# Stepwise mutation of a minibinder against 7,8-didemethyl-8-hydroxy-5-deazariboflavin synthase

The target was 7,8-didemethyl-8-hydroxy-5-deazariboflavin synthase from Gloeobacter violaceus.

Target sequence: MRERTVTYSPAFTLVPTRECFNRCGYCNFRADRGAAWLQPAEVRALLLPLVGSGVVEILVLSGEVHPHDPRRGEWFAMIEDICAVALELGFLPHTNCGVLSFEEMRALQQLNVSLGLMLEIDSNRLLGGVHRHAPSKIPALRTAQLEWAGALGIPFTTGLLLGIGETPAEREDTLRTIARLQDRHGHIQEVILQPHSPGGSQSWAGEPLGDAQLLGVVRLARQILPAEITIQIPPNLVGDPVPLLEAGARDLGGIGPVDVVNPDYAHPVVERLGERLAAAGWRLEPRLPVYPHLDKRVATALQPLLGEHRARLCQAAVT

Starting binder: MSLIESLDPEDRKKAEEFLEVEERFMNAPDNVVERLRLALELWKKWAQTYDILKKLMEMAYKENR

The two are predicted to dock like this:
Amino acid sequence: MRERTVTYSPAFTLVPTRECFNRCGYCNFRADRGAAWLQPAEVRALLLPLVGSGVVEILVLSGEVHPHDPRRGEWFAMIEDICAVALELGFLPHTNCGVLSFEEMRALQQLNVSLGLMLEIDSNRLLGGVHRHAPSKIPALRTAQLEWAGALGIPFTTGLLLGIGETPAEREDTLRTIARLQDRHGHIQEVILQPHSPGGSQSWAGEPLGDAQLLGVVRLARQILPAEITIQIPPNLVGDPVPLLEAGARDLGGIGPVDVVNPDYAHPVVERLGERLAAAGWRLEPRLPVYPHLDKRVATALQPLLGEHRARLCQAAVT
Amino acid sequence: MSLIESLDPEDRKKAEEFLEVEERFMNAPDNVVERLRLALELWKKWAQTYDILKKLMEMAYKENR
């Protein structure tokens, strides 16, 4: 039997703040300064009902606060507190909160089984376009972040945002940058191929990526990326995922009731998605926010909880 | 005349320092220690020059319109 398994992460997203000093033209997530910050009591109230529900991953997704903002230390402490509460309640954190100092990255390594940072597109050309107000999206800076994560051995998620004015050559260049980082450090577990989605709060008006174009990018990514990198596609932004799976995608990302980045696009109900995929010969299985071949890289203090989740996942697969 | 050359002298110097570090990092040999050292230098320079980099990126957008 050939392996026809596709995975998803049973996930819930916490948003410490939507405040962000970047102002990307395509962003549906950002709020201006003064947006409410999530408090520890609110985190516990949101997570307690999820204990025993099958949720495993807590995706901590934050807007970015500049390193020289007087509030940077308070912002970072809030991220750490959220991760600590999630761990206390038995969940596995995965944080994506923008660019970090080396010390901050080391600190989050102790509280997260994996981290994430999208490269978007490795091209300075977009700094004169959609990223003109997004100085943390300078490609060299984000590449340096992935370099540091690699040196620290952090299981890592990165990816491309597509349909934001990039060229096909720029897509290929970005994938080759990721492949080189993986050859050097071996820490990248998955790459997200994220098509841009129109929404009510963004100023970007370019053409969305078509299904045939996305299929071409999946094929290209499978050709360029080392085989150990899983290609992820979003579950809520594609019509029929089967052609993308046949082209080499193997993960559908975190699935929960709402996509906090693209709120106009609901996530599919996992059971119905599983039935549709099964009809096409694909088995949909849950995964942890760290892939098995990178488990040993997870911080020592997190290993007991990771082991508990691995055991649960194995028992569910048997039954 | 490049966009950097239109900045006042103090801002120009800071922008040129960032671009020099950026180029060194991007062209660094495939040596882990050297790349990590340059990555640290790039982070520090970026954090120091953030406001000037914003100016340059906005200028580039306006020139391309």

All structures and effects described here were computed, not measured in an experiment.

## Step 1: E22L, W43I, K54I

With binder mutations E22L, W43I and K54I, the design ranked far worse than the start. In the first helix, E22 had hydrogen-bonded to target N124. In the second, W43 had lain against target P67, L100, S101 and W148, and K54 against P135. The mutant could not be placed reliably, so the cause was uncertain, though isoleucine would cover much less surface than tryptophan.

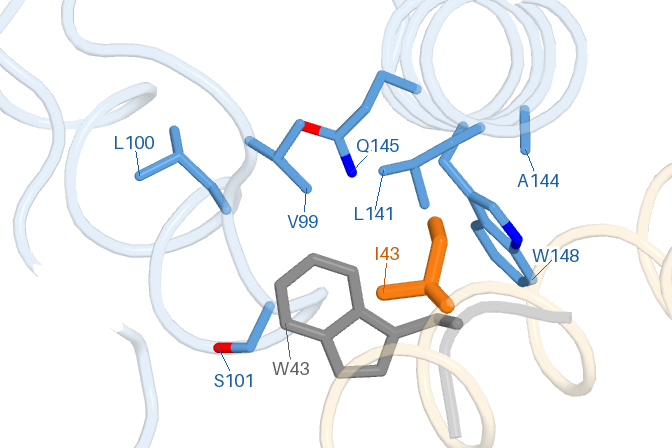
Binder W43I near target L100, S101 and W148, with the old side chain gray, the new one orange and target residues blue. Here and below, any dashes link polar atoms that lie close in one sampled model; the text counts only contacts that most of the models share.

## Step 2: L36I, Y50S, K54R

L36I, Y50S and K54R, all in the second helix, were strongly disfavored by the calculation, and the start remained the running best. L36 had touched target E147, W148 and A151, while the Y50 ring had rested on target F21, H66 and P135. Losing that ring may have mattered most, but no dependable binding geometry emerged to check this.

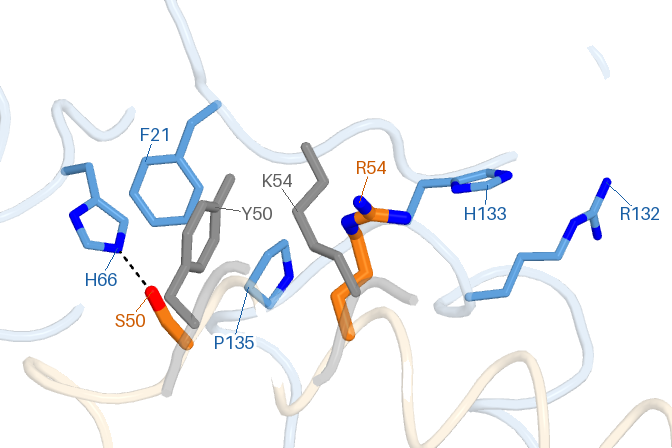
Binder Y50S and K54R beside target F21, H66 and P135.

## Step 3: F25Y, A39S

F25Y and A39S gave higher predicted affinity, and this design became the running best. Each mutation added a hydroxyl to a side chain already facing a target helix. Y25 kept its contacts with target A140 and A144 and gained a hydrogen bond to E147. S39 stayed against target A144 and W148 and now hydrogen-bonded to the latter. Adding polar partners with little extra bulk probably explained the gain, though neither mutation was tested alone.

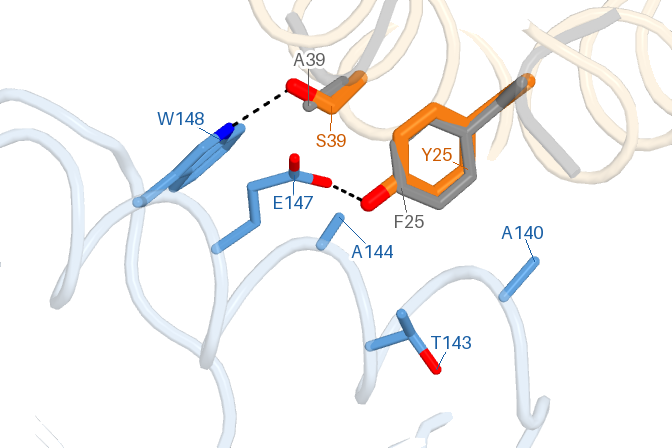
Binder F25Y and A39S with target A140, A144, E147 and W148.

## Step 4: Y25W, K54M

The predicted effect of Y25W with K54M was negative, and neither was kept. W25 covered the same target residues as the tyrosine but traded the hydrogen bond to E147 for one to the A140 backbone. M54 retained target P135 and added H133, while binder M26 and V32 lost their contacts. The larger ring may have unsettled that end of the interface.

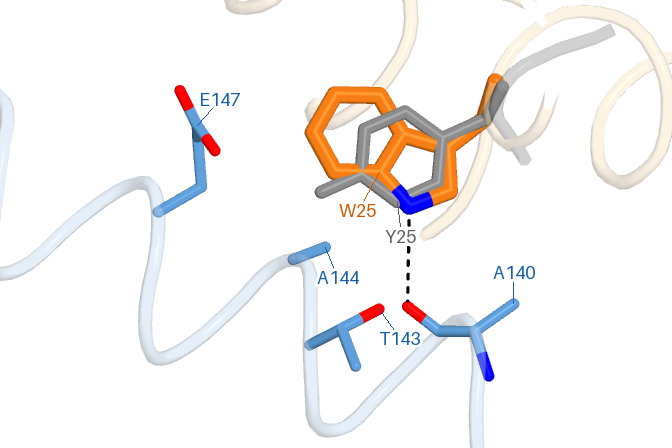
Binder Y25W against target A140, A144 and E147.

## Step 5: D30Y, V32Y, W46V

Combining D30Y, V32Y and W46V ranked far worse than the running best. D30, in the loop between the helices, had formed a salt bridge with target R184, and V32 had touched R184 and H185. W46 had nestled among target F21, P67, V99, P135, S136 and L141, hydrogen-bonding to the P135 backbone. Valine can neither span that site nor offer such a side-chain bond, but without a trustworthy model of the complex, this explanation remained an inference.

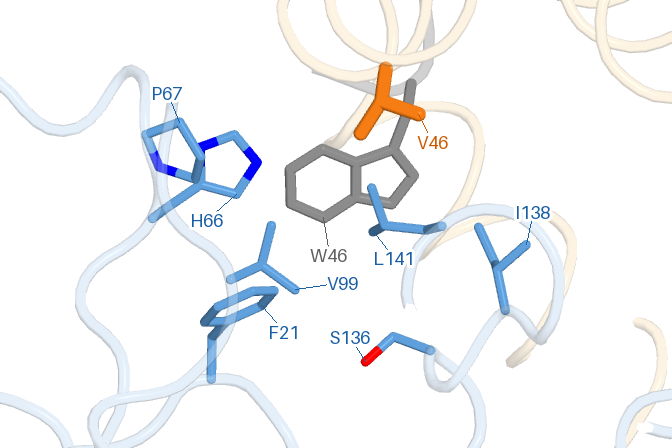
Binder W46V among target F21, P67, V99, S136 and L141.

## Step 6: L40M, A47Q

L40M and A47Q left predicted affinity about the same, so the running best stood. M40 met target F102 and W148 just as leucine had. Q47 hydrogen-bonded to target H68, which A47 had already done through its backbone. The longer side chains thus reached no new partners, and a few contacts elsewhere dropped out, including binder K54 with target P135.

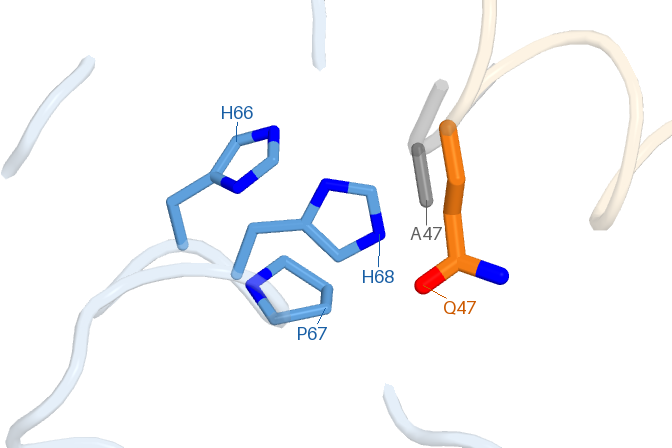
Binder A47Q next to target P67 and H68.

## Step 7: L40H, A47V, M57F

The calculation favored L40H, A47V and M57F, and all three were carried forward into the running best. H40 set a ring against the target aromatics F102 and W148. V47 gave up the backbone hydrogen bond to target H68 but touched both H68 and P67. F57 kept target L127 and R132 and exchanged P135 for I138. Stiffer side chains may have fitted these surfaces more snugly, although their separate contributions were unknown.

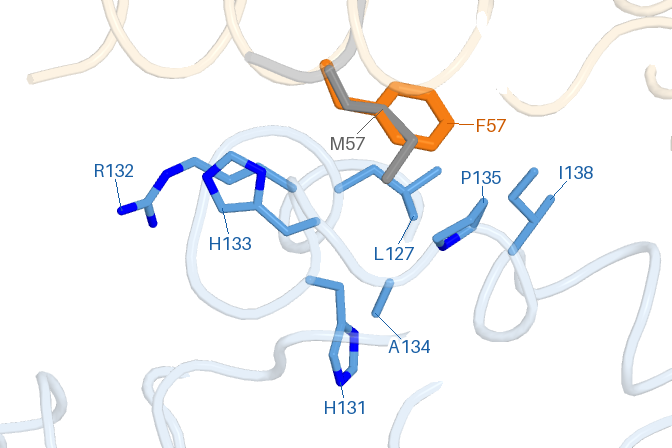
Binder M57F with target L127, R132, P135 and I138.

## Step 8: I4L, P29E

I4L with P29E ranked about level with the running best and was not adopted. Position 4, near the binder's N-terminus, had no lasting target contact with either residue. In the connecting loop, E29 gained a salt bridge to target R180 and a backbone hydrogen bond to R184, where proline had made no stable contact. However, binder D30 lost its salt bridge to R184, so the gains and losses may have cancelled.

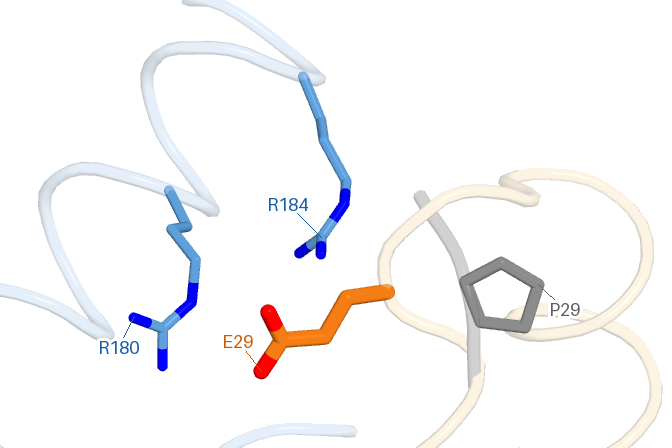
Binder P29E near target R180 and R184.

## Step 9: R35K, H40A, Y61G

Predicted affinity was much lower with R35K, H40A and Y61G. R35, early in the second helix, had formed a salt bridge with target E147. Lysine lost it while keeping a positive charge near target R184. A40 hardly reached target W148, and G61 gave up the tyrosine's packing against target G128 and R132. Binder S39 also lost its hydrogen bond, so the damage could have come from several places.

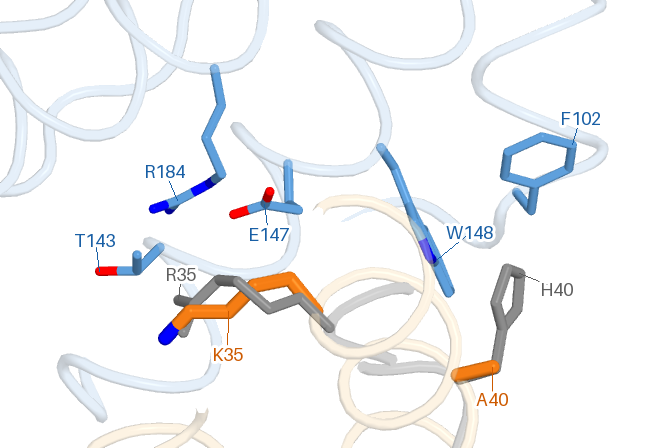
Binder R35K and H40A with target F102, E147, W148 and R184.

## Step 10: R35L, L36F

R35L and L36F together had a strongly negative predicted effect. F36 extended beyond target A151 to F102 and W148, and L35 removed the like charge beside target R184, both seemingly useful changes. Yet target E147 lost both its salt bridge to position 35 and its hydrogen bond to binder Y25. Leaving that carboxylate without these partners plausibly outweighed the extra packing.

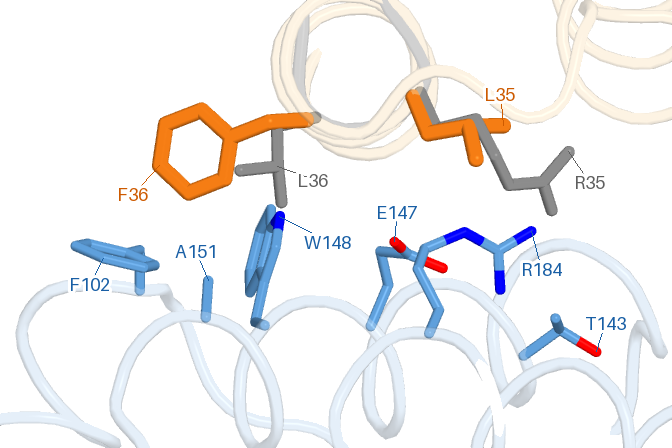
Binder R35L and L36F facing target E147, W148, A151 and R184.

## Step 11: Y25R, R35Y

The pair Y25R and R35Y ranked far below the running best. Although this swap kept an arginine in the area, R25 hydrogen-bonded to target T143 and the A140 backbone instead of pairing with E147. Y35 merely leaned on E147, and binder E22 and S39 lost their hydrogen bonds. The placement of the charge appeared to matter more than its presence.

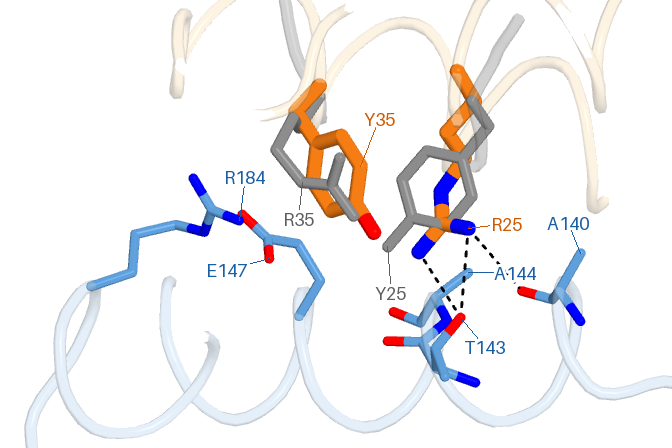
Binder Y25R and R35Y around target A140, T143 and E147.

## Step 12: R35Y, L53V, E58Q

R35Y, L53V and E58Q were heavily disfavored by the calculation. Y35 touched target E147 and R184 but could not form a salt bridge, and binder Y25 again lost its bond to E147. Farther along the helix, Q58 gave up glutamate's salt bridge to target R132 and hydrogen bond to H133. Position 53 only grazed target I138 before and after, so the lost polar pairings were the likelier cause.

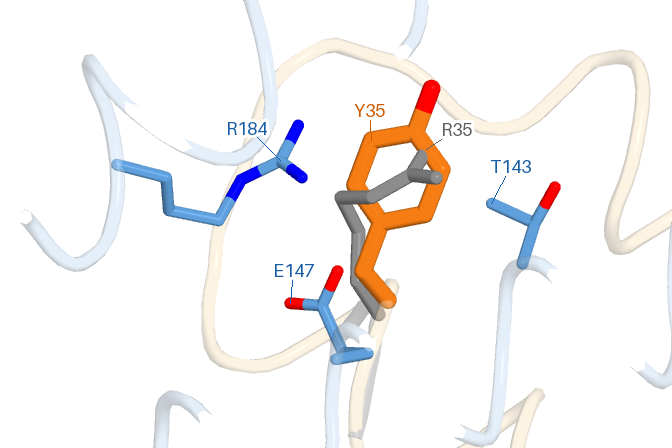
Binder R35Y beside target E147 and R184.

## Step 13: Y25L, K54R, F57L

Y25L, K54R and F57L lowered predicted affinity, and the running best was retained. The binder shifted on the target. L25 lacked the hydrogen bond to target E147, R54 no longer rested on P135, and L57 left L127, R132 and I138 to brush F21, R23 and H133. The two replaced rings may have helped hold the earlier orientation.

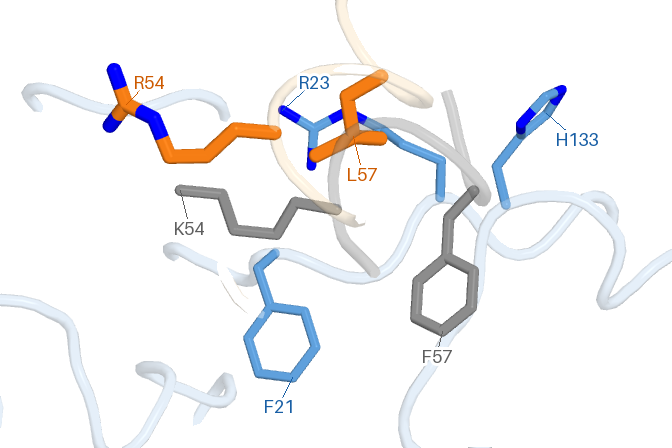
Binder F57L and K54R near target F21, R23 and H133, with the old binder overlaid on the new pose.

## Step 14: F18I, R35S, S39T

With F18I, R35S and S39T, the design ranked much worse and was discarded. T39 preserved the hydrogen bond to target W148, but S35 replaced the E147 salt bridge with a hydrogen bond to target R184. In the first helix, I18 failed to reach target I138 as phenylalanine had, and binder F57 lost that contact too. The changes at 18 and 35 therefore looked more costly than the threonine.

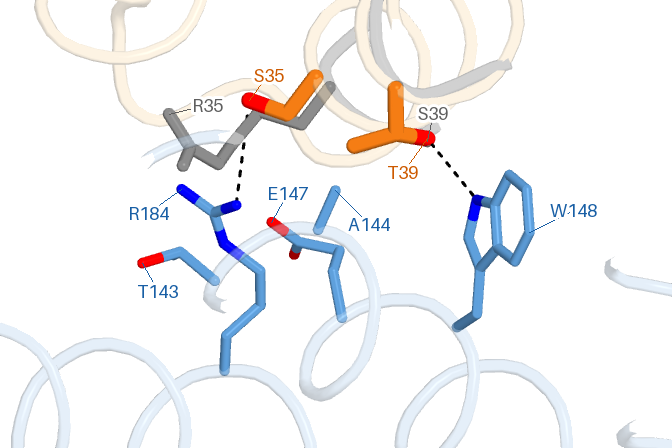
Binder S39T and R35S with target A144, E147, W148 and R184.

## The resulting design

The overall best came from step 7. It carried F25Y, A39S, L40H, A47V and M57F, and ranked far better than the start.

Final binder: MSLIESLDPEDRKKAEEFLEVEERYMNAPDNVVERLRLSHELWKKWVQTYDILKKLFEMAYKENR

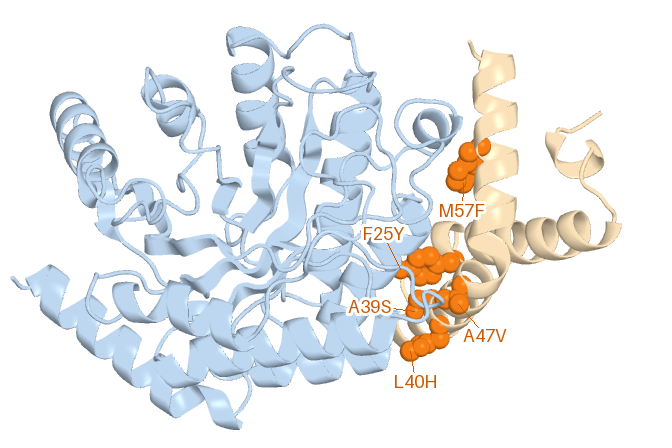
The whole final complex, with the target pale blue, the binder pale orange and side chains that differ from the start as orange spheres.

## What the target wants from a binder

The predictions favored large aromatics along the binder's second helix, with W43 and W46 making the broadest contacts around target P67, V99 and L141, followed by Y50, F57 and Y61. Every design that shrank one of these ranked worse, though always alongside other mutations. Histidine at 40 and valine at 47 also belonged to the favored combination.

Target E147 appeared to need two binder partners, a tyrosine hydroxyl at 25 and an arginine at 35. Every design replacing R35 ranked far worse, even with lysine. The favored design also had a small hydroxyl side chain at 39 for target W148, and acids at 30 and 58 for target R184 and R132.

The calculations argued against trimming the aromatic anchors or giving up the bonds to E147 for extra packing, and a new salt bridge brought no predicted gain when a neighboring one was lost.